Researcher: The target is an HTH cro/C1-type domain-containing protein from an unclassified Phenylobacterium.

Target sequence: MTQDPIDVVIGEAVRARRIEIGVSQNALAKALGLSFQQIQKYELGGNRIATSRLIHIARVLQCKITDFIPEDDR

Starting nanobody, numbered sequentially: QVQLQESGGGLVQAGGSLRLSCAASGYTVSDNLMGWYRQAPGKEREFVAAILRLGRTRYADSVKGRFTISRDNAKNTVYLQMNSLKPEDTAVYYCAADDLGADDYAYWGQGTQVTVSS

Modelled complex:
């Protein structure tokens, strides 16, 4: 499995926001209909997050999708 | 074994500044998500600031524009520069370090007291 650096950056931003607002990996997974292992993989950049999924994540985490995007690509 | 040691707390008058330090051992600060939290008496611990692996920073709304998180990779240390301090900033400040795969920050320092008098 080859990680794309962009996926790693996005995954870390998701993790940082989730922890910031006190949401567990399980709670985020439940809100999205996913397993918590899938959330863990997203946060590590191990699974690529589809754009629609990232929008739903942003809604659950009460932020904008651009909060997850590298600064140079906003 | 990971150890985080905060320092730089103290008593300061409102409007003043302090710089907190978090020295890490057994842990590389440049490769990881790191954060600062604070806890006032009788309140729950609350998020203050985070610094991501590539240097992007995040702040609680209550401290934006006044506090700056940074790190010095050569010293393996994370900092919190606190300016324009208010009595409401009085708390024990904790440094936190991420461990990939954990649900929350895995490592925490002992805390350093910041007291802001009016």
């Amino acid at each position: 499995m080859t990680q794309d650096p962009i996926d790693v950056v996005i995954g870390e931003a998701v993790r940082a926001r989730r922890i910031e607002i006190g949401v567990s990996q399980n709670a985020l997974a439940k809100a999205l209909g996913l397993s918590f292992q899938q959330i863990q993989k997203y946060e590590l950049g191990g699974n690529r997050i589809a754009t629609s999924r990232l929008i739903h994540i942003a809604r659950v985490l009460q932020c904008k999708i651009t909060d997850f995007i590298p600064e140079d690509d906003r | 074994q990971v150890q985080l040691q905060e320092s730089g707390g103290g008593l300061v008058q409102a409007g003043g500044s302090l710089r907190l330090s978090c020295a890490a051992s057994g842990y590389t600060v440049s490769d990881n998500l790191m954060g600062w939290y604070r806890q006032a008496p009788g309140k729950e611990r609350e998020f203050v600031a985070a610094i991501l692996r590539l240097g992007r920073t995040r702040y609680a709304d209550s401290v934006k524009g006044r506090f700056t998180i940074s790190r010095d990779n050569a010293k393996n240390t994370v900092y919190l520069q606190m300016n324009s301090l208010k009595p409401e900033d009085t708390a024990v400040y904790y440094c936190a370090a991420d461990d990939l795969g954990a649900d929350d920050y895995a490592y925490w320092g002992q805390g350093t007291q910041v007291t802001v008098s009016s």

Modeller: Every structure and binding outcome here is predicted, and none is measured.

Researcher: What does L54S/R56G do in the nanobody's CDR2?

Modeller: It is predicted to bind more tightly and becomes the template. Leu54 only grazes target Val9 and Glu12, whereas Ser54 rests against Val9 and makes a backbone hydrogen bond with Glu12. Gly56 gives up the arginine's hydrogen bonds to the target backbone at Asp67 and Ile69, but also removes a positive charge near target Arg74. Either swap could be responsible.

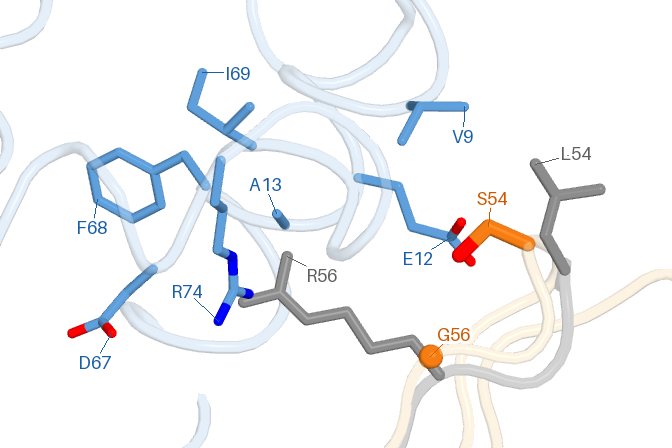
R56G and L54S near target Val9, Glu12, Asp67 and Arg74, with old side chains gray, new ones orange and target residues blue. In every panel, a dashed line is a polar contact in that particular model; the text counts only contacts that most of the models share.

Researcher: And L52Y/D98E/D99T?

Modeller: Predicted binding is far worse, with no reliable placement on the target. In the template, Leu52 covers target Glu12, Ala13 and Ala16, while CDR3's Asp98 and Asp99 hold target Arg15 by a salt bridge and a backbone hydrogen bond. Tyrosine may be too bulky over the alanines, but that is a guess.

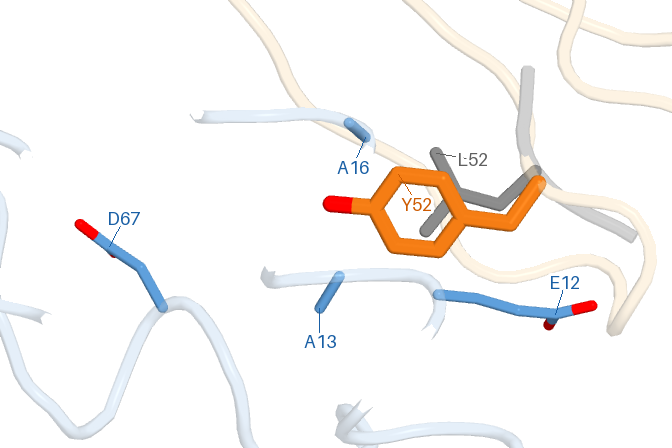
L52Y beside target Glu12, Ala13 and Ala16.

Researcher: What about D98F/L100I/Y105N, all in CDR3?

Modeller: That variant is predicted to bind more weakly. Phe98 trades the salt bridge with target Arg15 for contact with target Ile19, which Asn105 no longer reaches. Ile100 meets target Leu44 just as leucine does, so the lost charge pair and tyrosine packing are likelier causes.

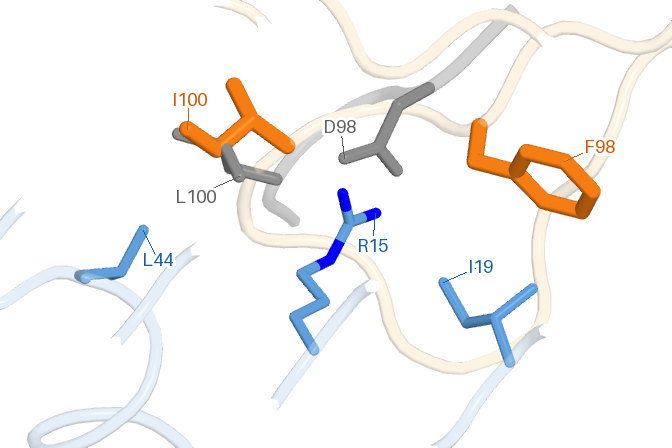
D98F and L100I with target Arg15, Ile19 and Leu44.

Researcher: How does L52S/L100G/D103P fare?

Modeller: It is predicted to bind much worse. Ser52 keeps contact with target Glu12 but leaves Ala13 and Ala16, and Gly100 lets go of target Leu44. Pro103 retains a backbone hydrogen bond with target Arg18, but loses the salt bridge to it and the contacts with target Ser24 and Gln25.

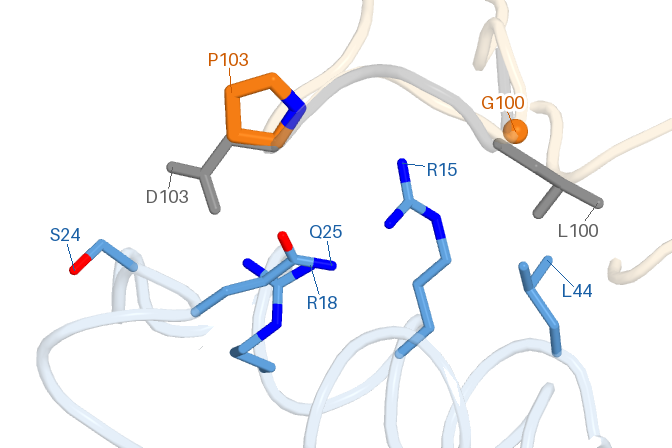
D103P and L100G near target Arg18, Ser24, Gln25 and Leu44.

Researcher: And L100G/A102P/D103Y?

Modeller: This one is predicted to bind better and becomes the template. The swapped residues themselves lose contacts: Gly100 only brushes the target, Pro102 drops alanine's backbone hydrogen bond with target Arg15, and Tyr103 gives up Arg18, Ser24 and Gln25. Their neighbours take over, with Gly101 hydrogen-bonding to Arg15 through its backbone and Asp104 forming salt bridges with Arg15 and Arg18. Glycine and proline may reshape the loop to present that aspartate.

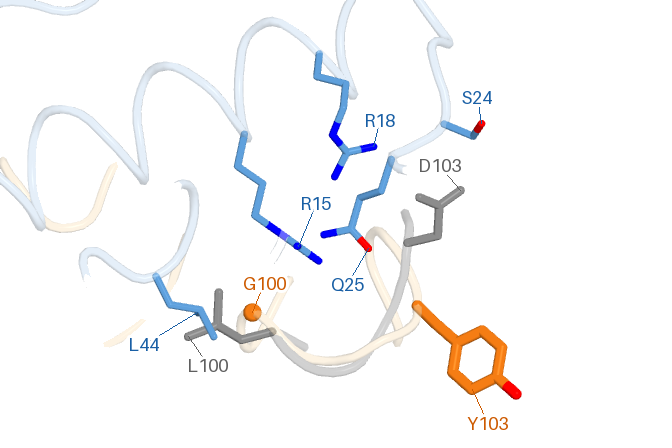
D103Y and L100G with target Arg15, Arg18, Gln25 and Leu44.

Researcher: What happens with L33Y/S54K/D104E?

Modeller: The prediction is much weaker binding, in a shifted pose. In CDR1, Tyr33 adds target Ile19 to leucine's contact with Ala16, but Lys54 comes off target Val9 and Glu104 loses both arginine salt bridges. The nanobody's Arg53 also ends up near target Arg15, where it would be repelled.

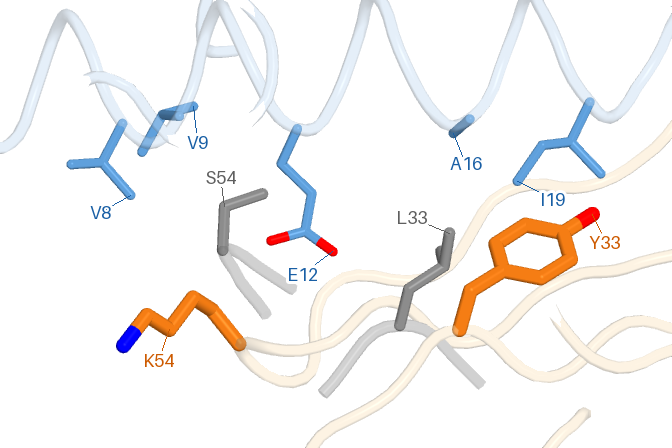
L33Y and S54K near target Val9, Glu12, Ala16 and Ile19.

Researcher: And L33F/R58Y?

Modeller: It is predicted to bind far worse, and no convincing complex emerges. The template's Leu33 sits on target Ala16, while Arg58 lies against target Arg17 and pairs with Glu20. Tyrosine cannot make that salt bridge, and a ring at 33 may crowd the helix.

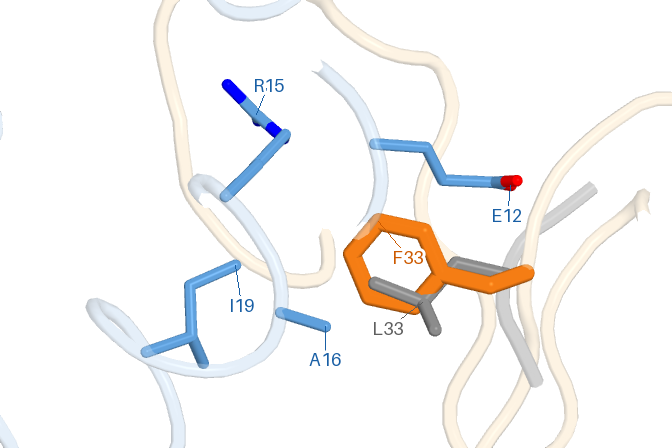
L33F beside target Arg15, Ala16 and Ile19.

Researcher: What of Y59W/G100Q/D104H?

Modeller: Weaker binding is predicted. Trp59 and Gln100 stay as peripheral as the residues they replace. His104 loses the salt bridges with target Arg15 and Arg18, and new backbone hydrogen bonds from the nanobody's Pro102 and Tyr103 apparently do not compensate.

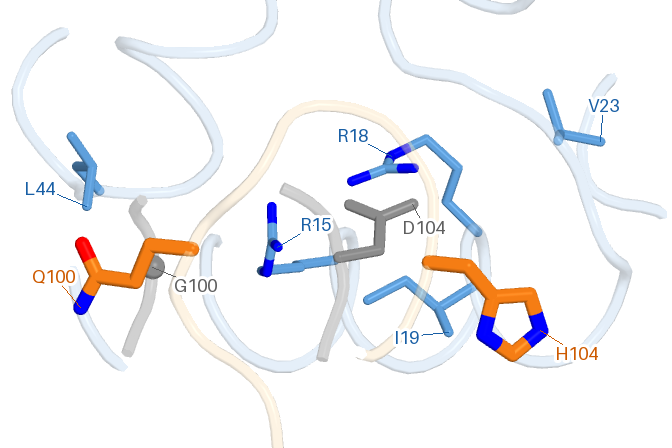
D104H and G100Q with target Arg15, Arg18, Ile19 and Leu44.

Researcher: How about R53N/Y59F/D104E?

Modeller: The variant is predicted to bind much more weakly, without a trustworthy pose. Asn53 lacks the charge with which Arg53 pairs with target Glu12, and position 59 only skims the target. Glu104 keeps its charge, but its extra length may suit the target's arginines poorly.

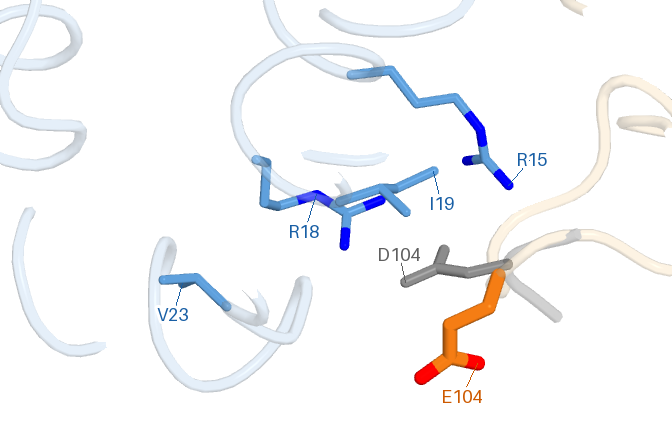
D104E, with the variant overlaid on the template's pose, near target Arg15, Arg18 and Ile19.

Researcher: And N32R/L33I/G100Q?

Modeller: Predicted binding is essentially unchanged, so the template stays. Ile33 spreads beyond target Ala16 onto Glu12, Arg15 and Ile19, while Arg32 finds no steady partner and Gln100 remains marginal. The broader contact brings no net gain in this combination.

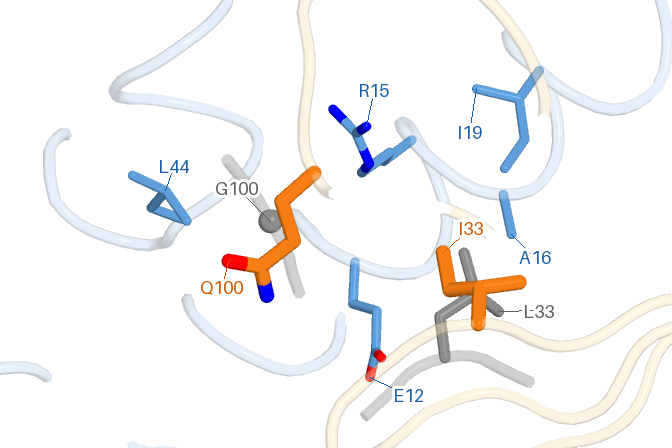
L33I and G100Q with target Glu12, Arg15, Ala16, Ile19 and Leu44.

Researcher: What does R58Q/D98Y/D104V give?

Modeller: Far worse predicted binding, with no dependable pose. Each swap neutralizes a charge that the template uses: Arg58 pairs with target Glu20, Asp98 with target Arg15, and Asp104 with Arg15 and Arg18. Losing them together plausibly undoes the interface.

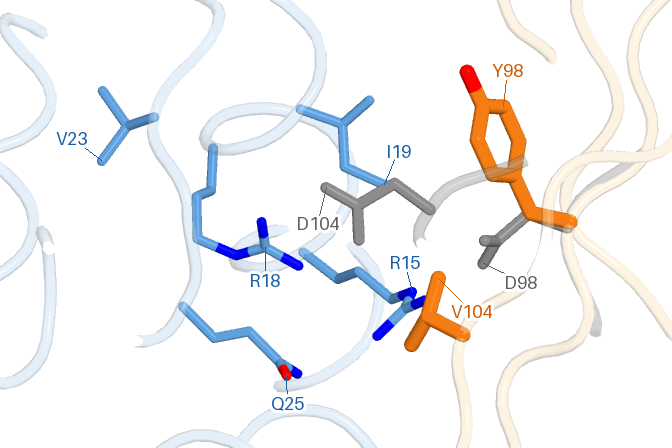
D104V and D98Y, with the variant overlaid on the template's pose, near target Arg15, Arg18 and Ile19.

Researcher: And G100A/D104S?

Modeller: It is predicted to bind worse. Ala100 gains a backbone hydrogen bond with target Gln40, but Ser104 forms no salt bridges and hardly reaches target Ile19. As with histidine, the missing negative charge is the likely cost.

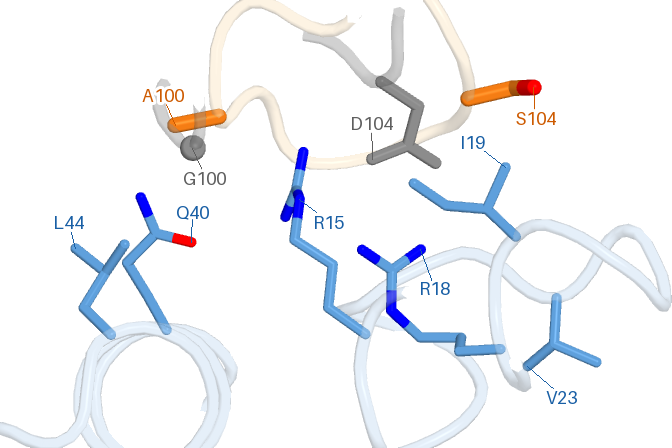
G100A and D104S with target Arg15, Arg18, Ile19 and Gln40.

Researcher: How does L52T/R53I/D98E compare?

Modeller: Binding is predicted to be much weaker. Thr52 hydrogen-bonds to target Glu12 but abandons Ala13 and Ala16, and Ile53 loses the salt bridge with Glu12. Glu98 lies against target Ile19 instead of pairing with Arg15, so keeping the charge does not preserve the interaction.

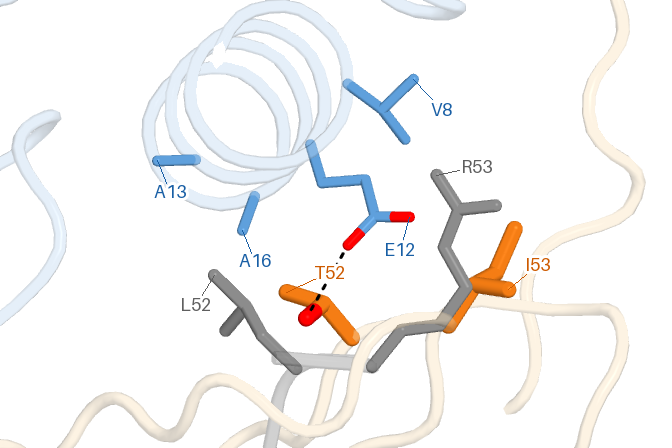
L52T and R53I beside target Glu12, Ala13 and Ala16.

Researcher: What about D98E/G101L?

Modeller: This variant is predicted to bind far worse, and its placement is uncertain. The template's Asp98 and Gly101 both engage target Arg15. Glutamate may again miss it, and leucine may disfavor a backbone shape that glycine allows.

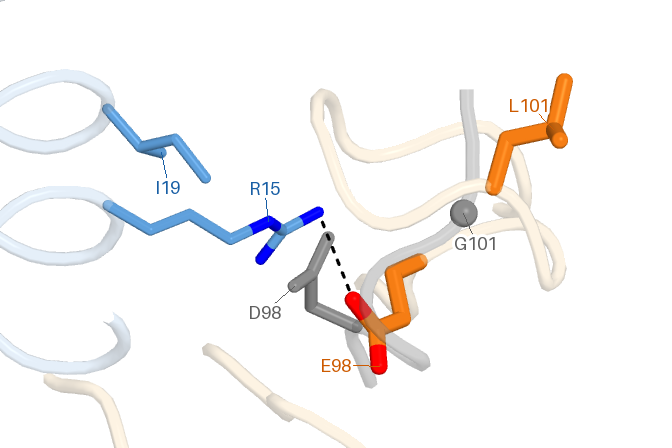
D98E and G101L near target Arg15 and Ile19.

Researcher: And L52I/R53I?

Modeller: Much weaker binding is expected. Both isoleucines touch target Glu12, and Ile53 keeps the backbone hydrogen bond, but the salt bridge is gone. Ile52 also misses target Ala13 and Ala16, which suggests that leucine's shape matters as well as its hydrophobicity.

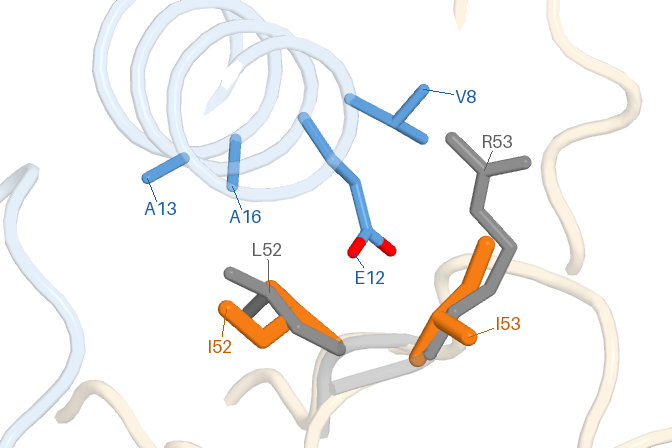
L52I and R53I with target Glu12, Ala13 and Ala16.

Researcher: What does S30G/N32G/L33I do in CDR1?

Modeller: It is predicted to bind more tightly and becomes the template. Ile33 contacts target Glu12 and Arg15 as well as Ala16, while positions 30 and 32 make little or no contact before or after. L33I also appears in a variant with no net gain, so the glycines may help the loop settle, though the contacts do not show this.

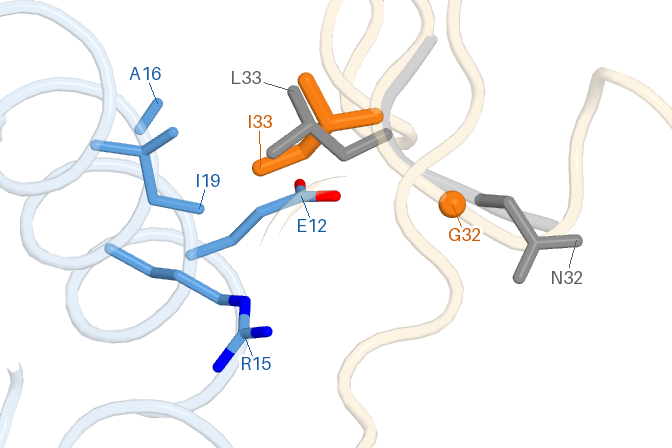
L33I and N32G beside target Glu12, Arg15 and Ala16.

Researcher: And I33F/L52H/S54D?

Modeller: The prediction is far worse binding, with no credible pose. Rings replace Ile33 and Leu52, the aliphatic side chains that share target Ala16. Asp54 also brings a negative charge to where serine meets target Glu12, so crowding and repulsion are both possible.

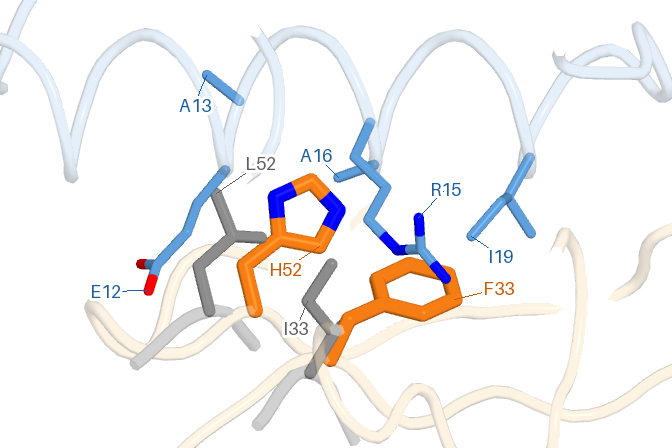
I33F and L52H near target Glu12, Ala13, Arg15 and Ala16.

Researcher: How about R53D/G101Q?

Modeller: It is predicted to bind much more weakly and finds no reliable pose. Asp53 reverses the charge facing target Glu12, probably turning attraction into repulsion. Gln101 may also disturb the backbone hydrogen bond with target Arg15.

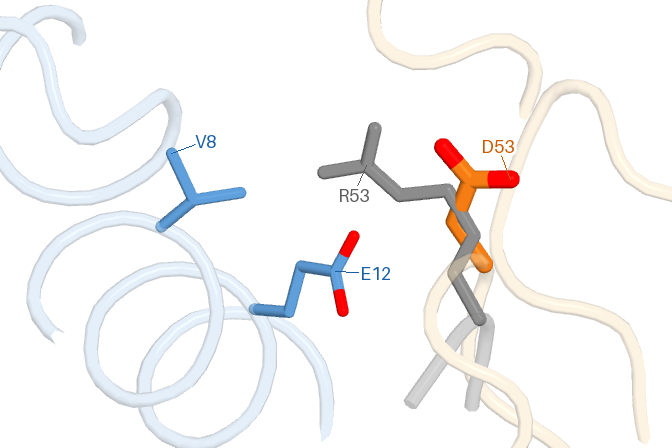
R53D beside target Val8 and Glu12.

Researcher: And D31A/G56I?

Modeller: It is predicted to bind about as well as the template, which stays. Position 31 has no steady contact either way. Ile56 reaches target Pro70, but the nanobody's Arg53 loses its salt bridge with Glu12 and Arg58 its packing against target Arg17, so the changes may cancel.

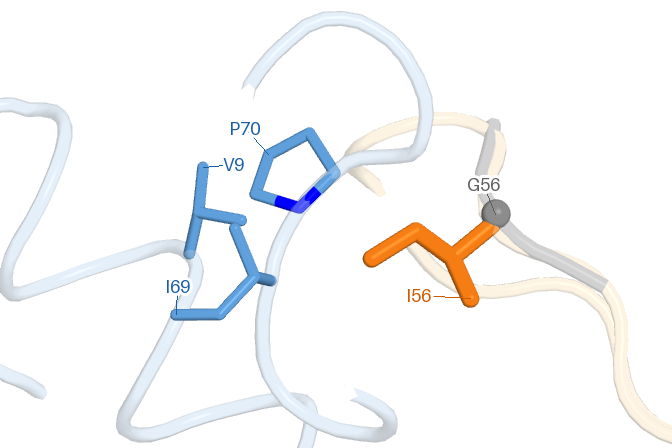
G56I near target Val9, Ile69 and Pro70.

Researcher: Which design is best overall?

Modeller: The template carrying S30G/N32G/L33I/L54S/R56G/L100G/A102P/D103Y. It is predicted to bind far better than the starting nanobody, with a confidently modelled interface.

Its sequence is: QVQLQESGGGLVQAGGSLRLSCAASGYTVGDGIMGWYRQAPGKEREFVAAILRSGGTRYADSVKGRFTISRDNAKNTVYLQMNSLKPEDTAVYYCAADDGGPYDYAYWGQGTQVTVSS

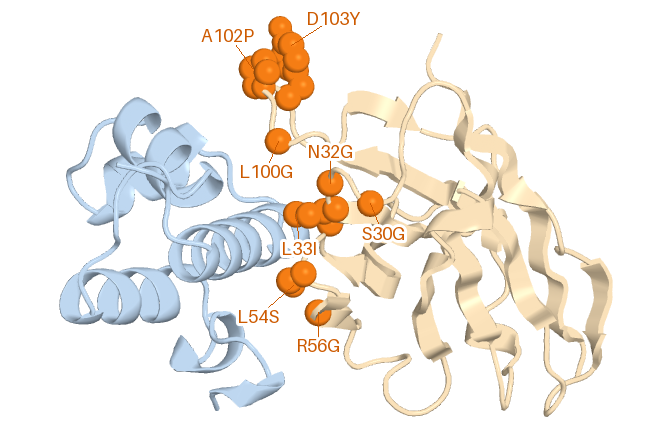
The whole final complex, target pale blue and nanobody pale orange, with side chains that differ from the start as orange spheres.

Researcher: So what does this target want from a binder?

Modeller: The predictions favor matching the charges along the target helix from Val9 to Glu20 while covering its small hydrophobic patches. On the nanobody, that means Arg53 for target Glu12, Arg58 for Glu20, and the short acids Asp98 and Asp104 for Arg15, with Asp104 also taking Arg18. Ile33 and Leu52 supply aliphatic cover over target Ala16, and a small Ser54 fits by Val9. Gly101 offers its backbone to Arg15, Tyr105 rests on target Ile19, and the framework's Phe47, never varied, lies against Glu20.

The predictions disfavor rings at 33 or 52, shorter or beta-branched residues at 52, charges at 54 and larger residues at 101. They also disfavor neutralizing or reversing the paired charges, or even lengthening those aspartates to glutamate. Every variant combines swaps, so these preferences are inferred from patterns, and no single swap's effect is established.